# Mutating a minibinder against an RNA polymerase alpha C-terminal domain-containing protein

The target is a bacterial RNA polymerase alpha subunit C-terminal domain-containing protein, or possibly one domain of it: MKKKVSSTNRRVCSEGHIFYKSTDCPTCPVCEAAKKPIDGFLSLLSAPARRALENSGIKTAAQLAKRTEAEILQLHGMGKATIPILRSVLKSNKLSFRK

The starting minibinder has 93 residues: SPENMSLKELVDSIVQKQKEMGYGGTPAEYEELFRYVDEAISRLEKLEDKDLLSEYAIRLFDVLNFIQENASPEHARKAREFSEKLIELLENQ

Folding the sequences together gives this model.
């Protein structure tokens, strides 16, 4: 029987957020978005990029400056679009990526 | 440009753009993607075929959910705004 896009695709999470998904994945996109950091430079990043830096032990601009741009780009979940954001953070702190 | 594309081409392009951007879309790429999404929703508002509307809506939801879950807070907020427009459209039929 052909699956209809209907009430079976409609989800409501425990916080009351309504969303639609093609799969059975229970992840609420609204709740996931709310988990993003509010303060600090990590709050400017997508979840994968933030996790990539955190898993590499990078939580401050000084720690970020100890790495080359190429090293950061090679991290899993790190997109090219993140580099300008990181460069701006470093510049604001009078730092730059390691050469 | 999105005004000159069929609804199918438009939705297919949105899905493809998101795949190409993955986790690392630039601000310009998001601006363009959201412009396409806005046009697609406008077309869906006029679509009389409810089954086709629902089919395209779920494809758009999958794209917008990925952005909400994985993009920066700014882009996640914009994606949620589009999702809410689409929910309203789907549920007011």
């Amino acid at each position: 029987m052909k699956k209809k896009v209907s009430s079976t695709n409609r989800r409501v999470c425990s916080e009351g957020h309504i969303f639609y998904k093609s799969t059975d994945c229970p992840t609420c996109p609204v709740c996931e978005a709310a988990k993003k950091p509010i303060d600090g430079f990590l709050s400017l990043l997508s979840a994968p990029a933030r996790r990539a830096l955190e898993n590499s032990g990078i939580k401050t601009a000084a720690q970020l400056a100890k790495r080359t741009e190429a090293e950061i780009l090679q991290l899993h979940g790190m997109g090219k679009a993140t580099i300008p954001i990181l460069r701006s953070v470093l510049k604001s702190n009078k730092l730059s990526f390691r050469k | 440009s999105p005004e000159n594309m069929s609804l199918k081409e438009l939705v297919d392009s949105i899905v493809q753009k998101q795949k190409e951007m993955g986790y690392g879309g630039t601000p310009a790429e998001y601006e363009e993607l959201f412009r396409y999404v806005d046009e697609a929703i406008s077309r869906l508002e006029k679509l009389e075929d409810k089954d086709l509307l629902s089919e395209y809506a779920i494809r758009l939801f999958d794209v917008l959910n990925f952005i909400q879950e994985n993009a920066s807070p700014e882009h996640a907020r914009k994606a949620r705004e589009f999702s809410e427009k689409l929910i309203e459209l789907l549920e007011n039929q």

The site runs from the target's strand residues Arg10, Ile18 and Tyr20, past Lys21, Ser22 and Pro29, to Lys36 and the region around Ala47. The binder meets it mainly with helices 3 and 4 and the loop between them. All structures and binding outcomes here are computational estimates, and none has been measured.

Each design is built on and compared with the working design, the best one so far.

## Design 1: Ile58→Glu and Gln68→Ile

On binder helix 3, Ile58 lies against target Val5, Asn9, Tyr20, Lys21 and Ser22, while Gln68 touches target Pro29.

The pair is predicted to destabilize the complex and is dropped. The variant cannot be placed reliably on the target. Partly burying a charge at 58 may be costly, but either mutation could be responsible.

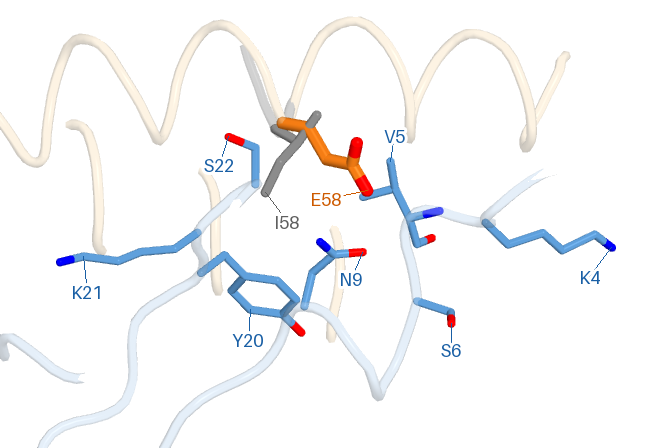
Ile58→Glu overlaid on the earlier pose near target Val5, Asn9 and Tyr20, with the old side chain gray, the new one orange and target residues blue. These views use one predicted model apiece and draw its polar contacts as dashes; the discussion ignores those that don't recur across predictions.

## Design 2: Asp62→Leu and Ile87→Phe

Binder Asp62, on helix 3, hydrogen-bonds to the backbone and side chain of target Ser22. Ile87, on helix 4, rests on target Ile18 and Tyr20.

These mutations are predicted to be damaging, so the starting design stays. The new binding geometry is uncertain, but a leucine side chain cannot accept hydrogen bonds, and phenylalanine may crowd the strand.

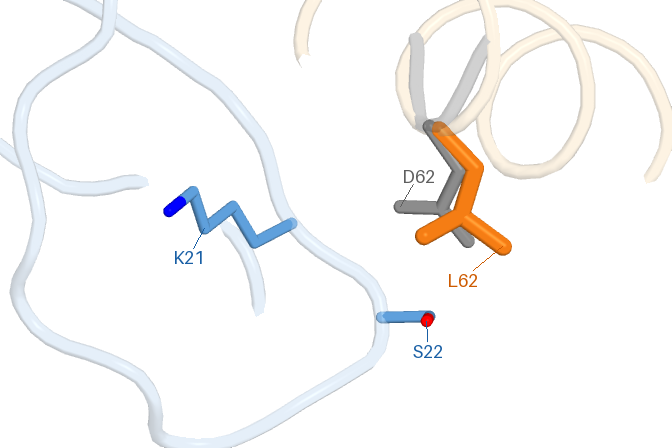
Asp62→Leu overlaid on the earlier pose, beside target Lys21 and Ser22.

## Design 3: Pro73→Ile

Binder Pro73 begins helix 4 and touches target Lys36.

Isoleucine is predicted to stabilize the complex greatly and enters the working design. It keeps the Lys36 contact, and others appear: binder Ser72 meets target Leu44, binder Ala76 meets target Lys36, and the backbone of binder Tyr23 hydrogen-bonds to target Ser46. Proline restricts the backbone and lacks an amide hydrogen, so replacing it probably lets this end of the helix settle against the target.

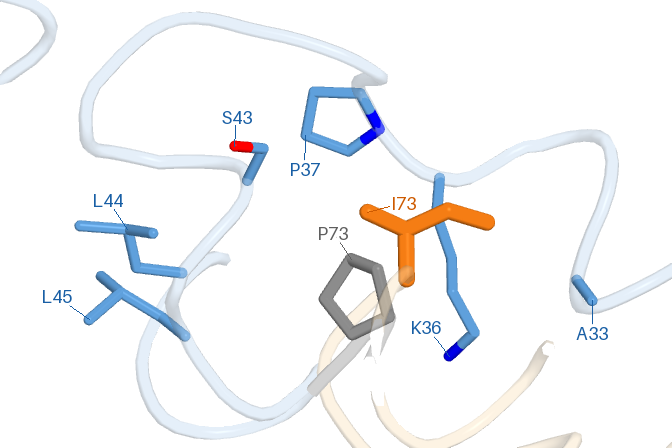
Pro73→Ile with target Lys36, Ser43 and Leu44.

## Design 4: Phe61→Ile and Ala76→Glu

Binder Phe61, on helix 3, leans on target Tyr20, and Ala76, on helix 4, touches target Lys36.

The combination is predicted to be highly damaging and is discarded. No dependable bound arrangement emerges. Beta-branched isoleucine may fit Tyr20 poorly, and glutamate need not help merely because a lysine is near.

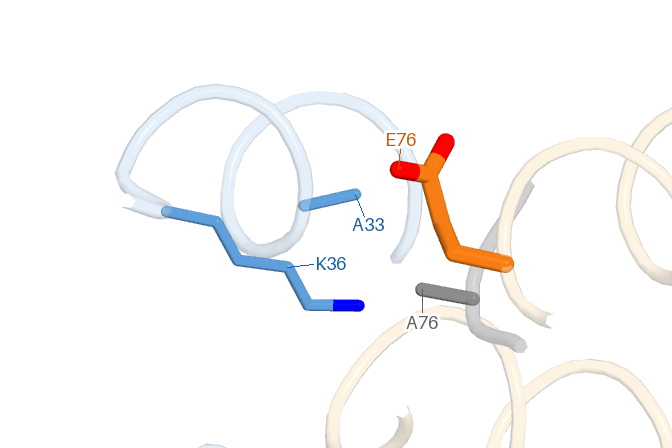
Ala76→Glu beside target Ala33 and Lys36.

## Design 5: Tyr23→Met and Gln68→Asn

Binder Tyr23, in a loop, touches target Pro48 and hydrogen-bonds through its backbone to Ser46. Binder Gln68 contacts target Pro29, with a backbone hydrogen bond to Lys36.

Strong destabilization is predicted, and neither mutation is kept. The contacts are too uncertain to read, though losing the ring at 23 or shortening 68 could leave a target proline less well covered.

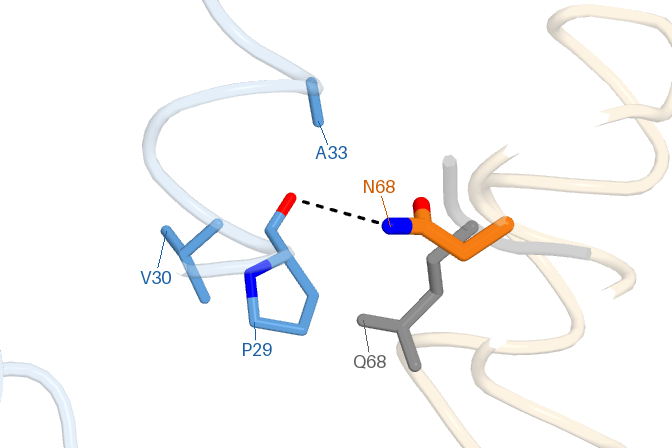
Gln68→Asn near target Pro29, Val30 and Ala33.

## Design 6: Asp62→Ala and Ile73→Thr

Binder Asp62 hydrogen-bonds to target Ser22, and binder Ile73 sits against target Lys36.

This design is predicted to destabilize the complex severely and is set aside. Its placement is unresolved. Alanine removes the carboxylate that engages Ser22 and threonine offers less nonpolar surface, so either could contribute.

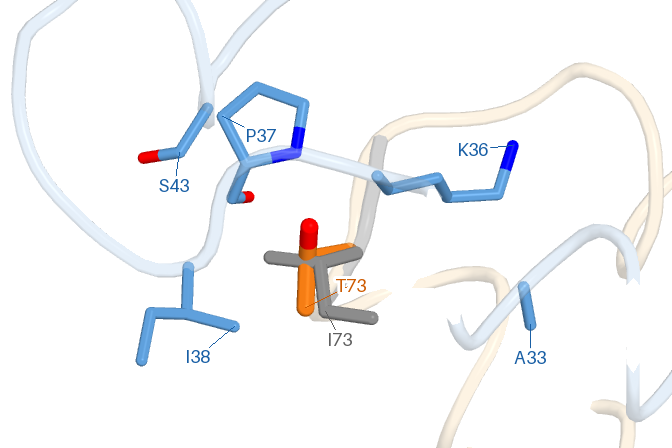
Ile73→Thr overlaid on the earlier pose, with target Lys36, Pro37 and Ser43.

## Design 7: Phe61→Met and Ala71→Asp

Binder Phe61 contacts target Tyr20. Ala71, in the loop after helix 3, hydrogen-bonds through its backbone to target Lys36.

The pair is predicted to be advantageous, and both join the working design. Those contacts persist, while binder Arg80 loses its hydrogen bond to the backbone of target Ile18. The contacts do not explain the gain. Flexible methionine may fit Tyr20 better, or aspartate may benefit from the lysine's positive charge.

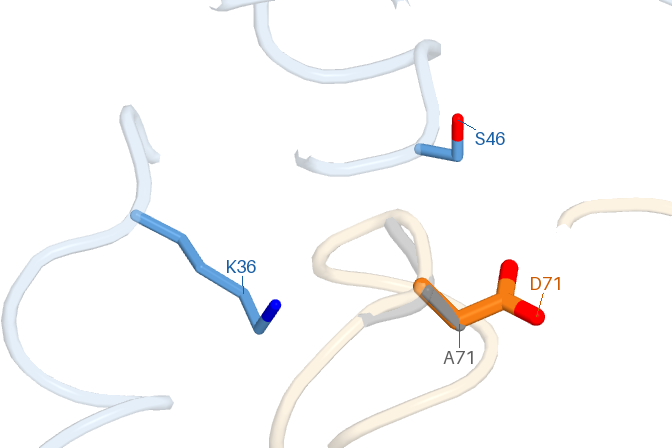
Ala71→Asp with target Lys36 and Ser46.

## Design 8: Met61→Phe and Ile73→Pro

Both mutations restore starting residues. Binder Met61 touches target Tyr20. Binder Ile73 now contacts target Lys36 and Ser43, sharing a backbone-to-backbone hydrogen bond with the serine.

The reversal is predicted to be very damaging, so Met61 and Ile73 stay. The side chains touch the same partners and binder Arg80 regains its bond to target Ile18, but the hydrogen bond to Ser43 disappears. Together with design 3, this points to proline's backbone, although Phe61 may share the cost.

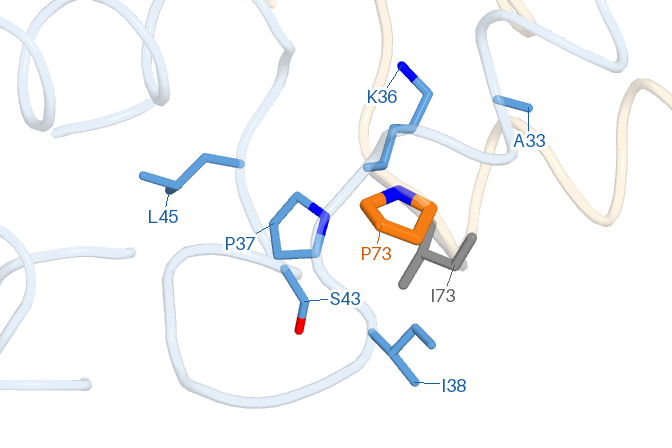
Ile73→Pro near target Lys36, Ser43 and Leu45.

## Design 9: Asp62→Tyr and Asn65→Trp

Binder Asp62 touches and hydrogen-bonds to target Ser22. A helical turn later, Asn65 bonds to the backbone of target Tyr20 and lies against Lys21 and Pro29.

The aromatic pair is predicted to destabilize the complex greatly and is dropped. No trustworthy pose results. Large rings plausibly disrupt a close fit made by short polar side chains.

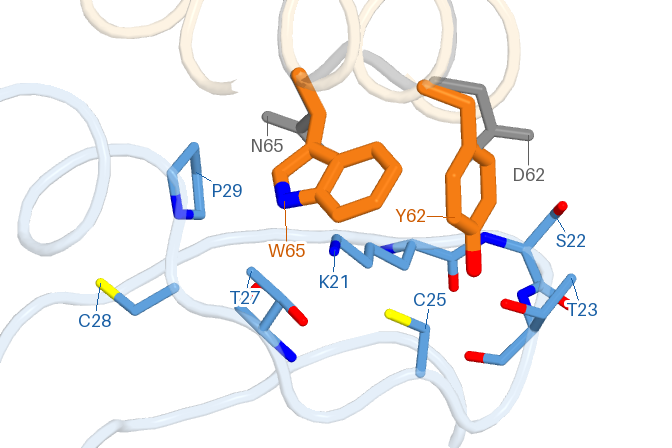
Asp62→Tyr and Asn65→Trp overlaid on the earlier pose, with target Lys21, Ser22 and Pro29.

## Design 10: Glu91→Asp

Binder Glu91, late in helix 4, forms a salt bridge with target Arg10, hydrogen-bonds to Tyr20 and touches Ile18.

Aspartate is predicted to be tolerated without clear gain, and Glu91 stays. The Ile18 contact goes but the polar interactions survive, suggesting that the carboxylate matters more than chain length.

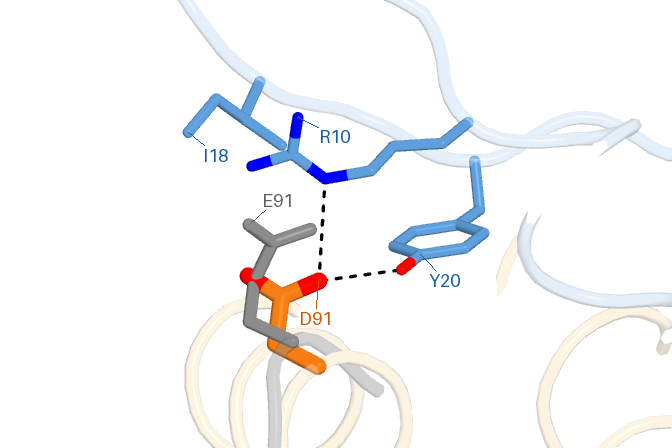
Glu91→Asp with target Arg10, Ile18 and Tyr20.

## Design 11: Asn65→Asp

Binder Asn65 hydrogen-bonds to the backbone of target Tyr20 and contacts Lys21 and Pro29.

Predicted stability is essentially unchanged, and asparagine is retained. Aspartate loses the hydrogen bond but still touches Lys21 and Pro29. Either that bond is worth little or attraction to the lysine compensates.

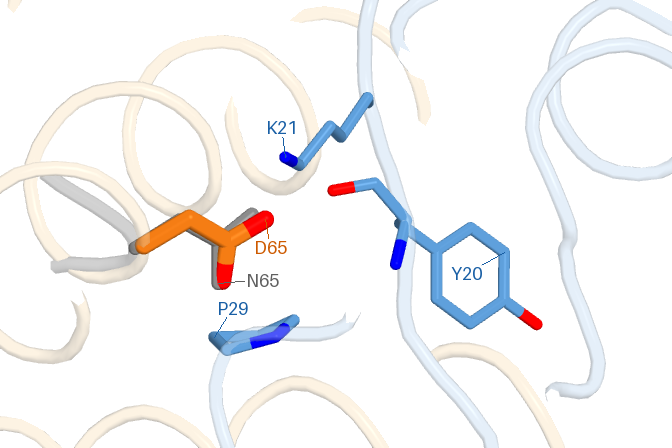
Asn65→Asp beside target Tyr20, Lys21 and Pro29.

## Design 12: Ser54→Glu and Gln68→Glu

Binder Ser54, on helix 3, only grazes target Ser6. Binder Gln68 meets target Pro29 and bonds through its backbone to Lys36.

Together the mutations are predicted to stabilize the complex, and both are carried forward. Glu68 keeps those contacts and adds target Ala33, Glu54 has no lasting partner, and binder Arg80 leaves target Val30. The added packing may help, as may negative charge near a lysine-rich target, but the mutations' effects cannot be separated.

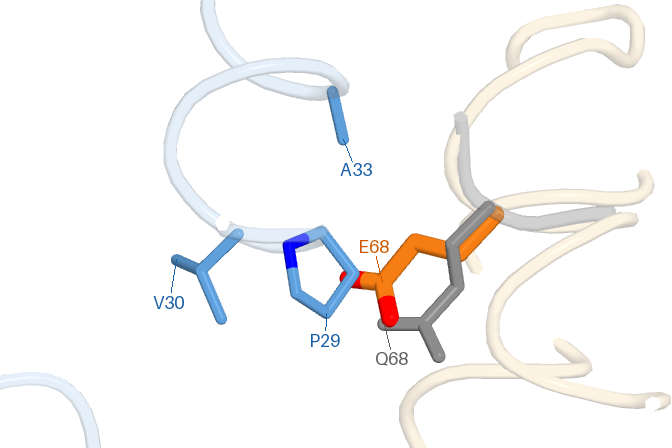
Gln68→Glu with target Pro29, Val30 and Ala33.

## Design 13: Ile58→Asn and Asn65→Glu

Binder Ile58 now touches target Asn9, Tyr20 and Ser22. Binder Asn65 bonds to the backbone of target Tyr20 and meets Lys21 and Pro29.

The pair is predicted to be roughly neutral and is not adopted. Asn58 reaches only Asn9, while Glu65 keeps the hydrogen bond and the Pro29 contact. Isoleucine's wider packing seems dispensable, unless the glutamate offsets its loss.

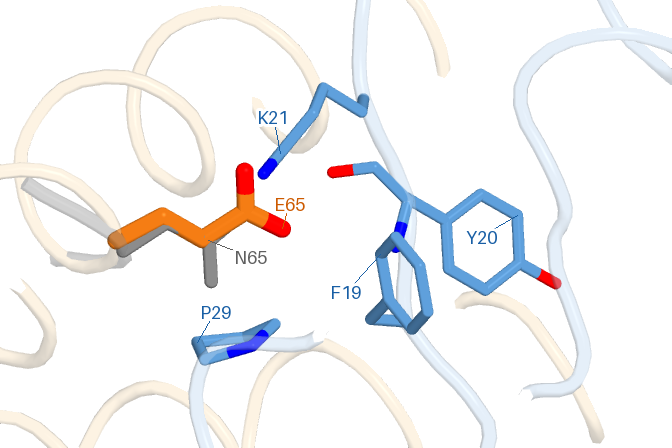
Asn65→Glu near target Tyr20, Lys21 and Pro29.

## Design 14: Met61→Ile and Asp71→Gly

Binder Met61 rests on target Tyr20, and the backbone of binder Asp71 bonds to target Lys36.

A large loss of stability is predicted, so the working design stands. Both contacts remain, but binder Ile73 loses target Lys36, and binder Ile87 and Glu91 lose target Ile18. Branching at 61 or a looser, uncharged loop at 71 may shift helix 4.

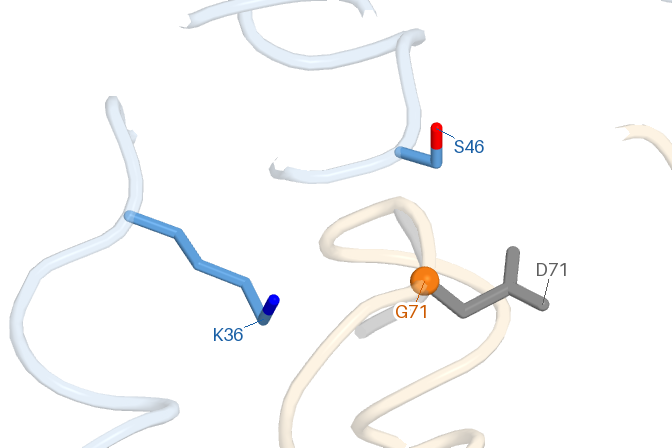
Asp71→Gly with target Lys36 and Ser46.

## Design 15: Asn65→Phe and Leu90→Phe

Binder Asn65 contacts target Lys21 and Pro29 and bonds to the backbone of Tyr20. Binder Leu90, on helix 4, touches the same tyrosine.

This design is predicted to be severely damaging and is discarded. Phe65 adds target Phe19 but loses the hydrogen bond. Phe90 still meets Tyr20, whereas binder Ile58 no longer does. Since Asp65 loses that bond with little effect, crowding is the likelier cause.

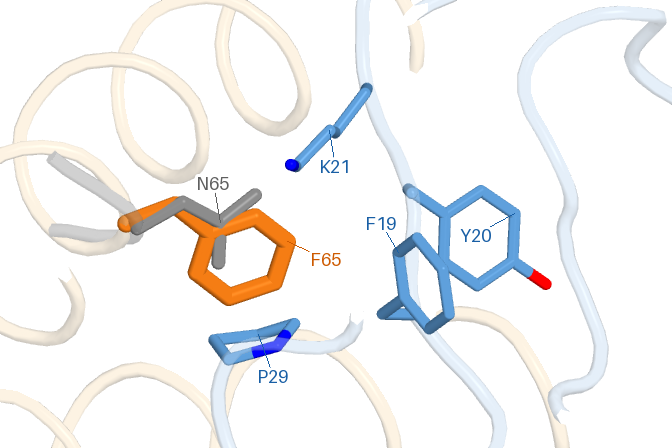
Asn65→Phe among target Phe19, Tyr20, Lys21 and Pro29.

## Design 16: Asp38→Glu

Binder Asp38, on helix 2, has no persistent contact with the target.

The mutation is predicted to make little difference, and Asp38 stays. Glutamate finds no partner either, as expected of a conservative change outside the interface.

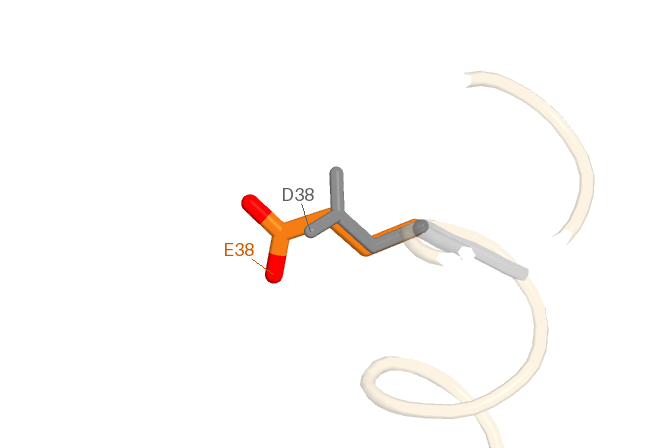
Asp38→Glu, with no target residue close enough to draw.

## Design 17: Ala76→Tyr

Binder Ala76 lies against target Lys36.

Tyrosine is predicted to be tolerated, with no clear advantage, and is not kept. It adds target Ala33 to the Lys36 contact, and binder Arg80 regains target Val30. However, binder Ile73 loses its packing and backbone bond with target Ser43, so gains and losses may cancel.

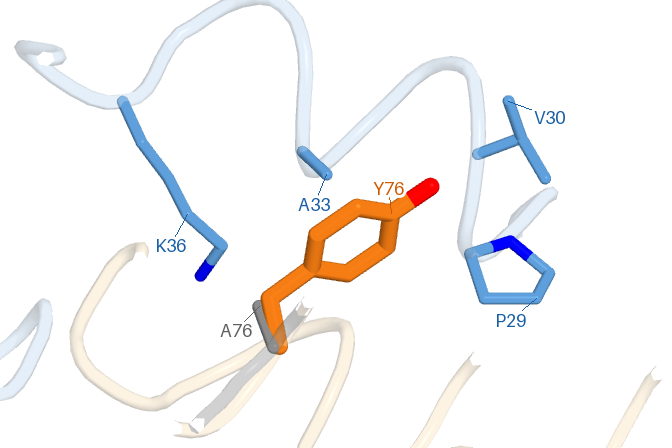
Ala76→Tyr with target Val30, Ala33 and Lys36.

## Design 18: Glu54→Lys and Ser72→Arg

Binder Glu54 has no regular target partner, and binder Ser72, in the loop, touches target Leu44.

The mutations are predicted to destabilize the complex and are dropped. Lys54 remains unpartnered. Arg72 contacts target Leu44 and Leu45 and hydrogen-bonds to the Leu44 backbone, but binder Ile73 parts from target Ser43. That loss, or added positive charge near a basic target, may outweigh the new contacts.

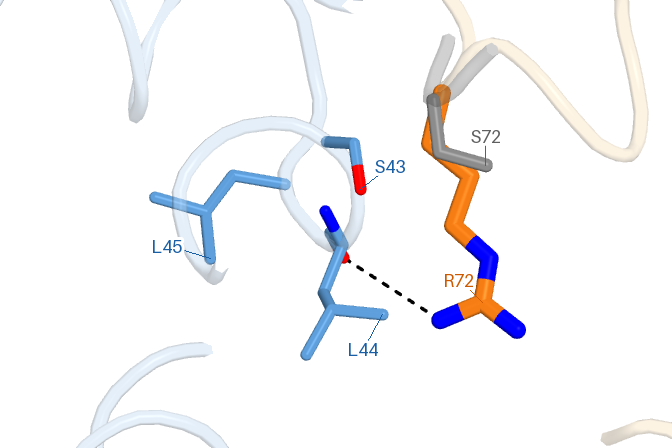
Ser72→Arg beside target Ser43, Leu44 and Leu45.

## The final design

The best design overall is design 12: SPENMSLKELVDSIVQKQKEMGYGGTPAEYEELFRYVDEAISRLEKLEDKDLLEEYAIRLMDVLNFIEENDSIEHARKAREFSEKLIELLENQ

It carries Ser54→Glu, Phe61→Met, Gln68→Glu, Ala71→Asp and Pro73→Ile. Together they are predicted to stabilize the complex greatly relative to the start, and the interface is modelled with confidence.

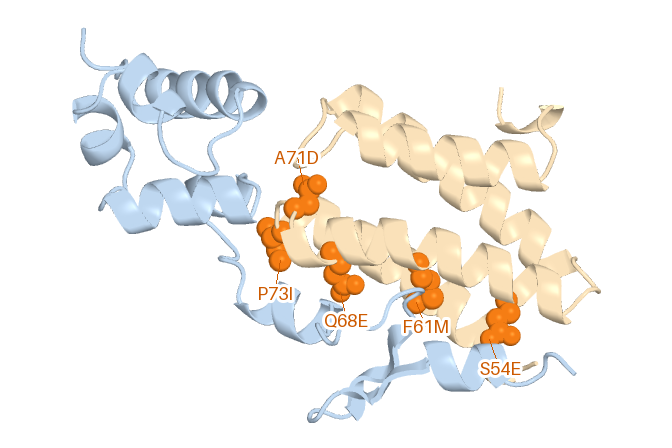
The final complex, with the target pale blue, the binder pale orange and side chains that differ from the start as orange spheres.

## What this target wants from a binder

The clearest predicted preference lies at the turn between binder helices 3 and 4, where backbone hydrogen bonds engage target Lys36, Ser43 and Ala47. The predictions favor isoleucine over proline at binder position 73, the only gain traced to a single mutation.

Around target Tyr20 and Ile18, they favor nonpolar, non-aromatic side chains: binder Met61, Ile87 and Leu90. A carboxylate at 91, either Glu or Asp, pairs with target Arg10. On helix 3, they favor keeping Asp62 against target Ser22 and a polar residue at 65, where Asn, Asp and, alongside Asn58, Glu all serve.

Acidic residues appear to suit this basic target. Binder Asp51 and Glu69 form salt bridges with target Lys3 and Lys21, respectively, and binder Glu54, Glu68 and Asp71 all arrive in designs predicted to be advantageous. Position matters, since designs with glutamate at 58 or 76 fare worse.

The predictions also disfavor designs with aromatics at 62, 65, 87 or 90, isoleucine at 61, isoleucine or asparagine at 68, glycine at 71, or basic residues at 54 and 72. Each of these appears only alongside a second mutation, so the individual warnings are tentative.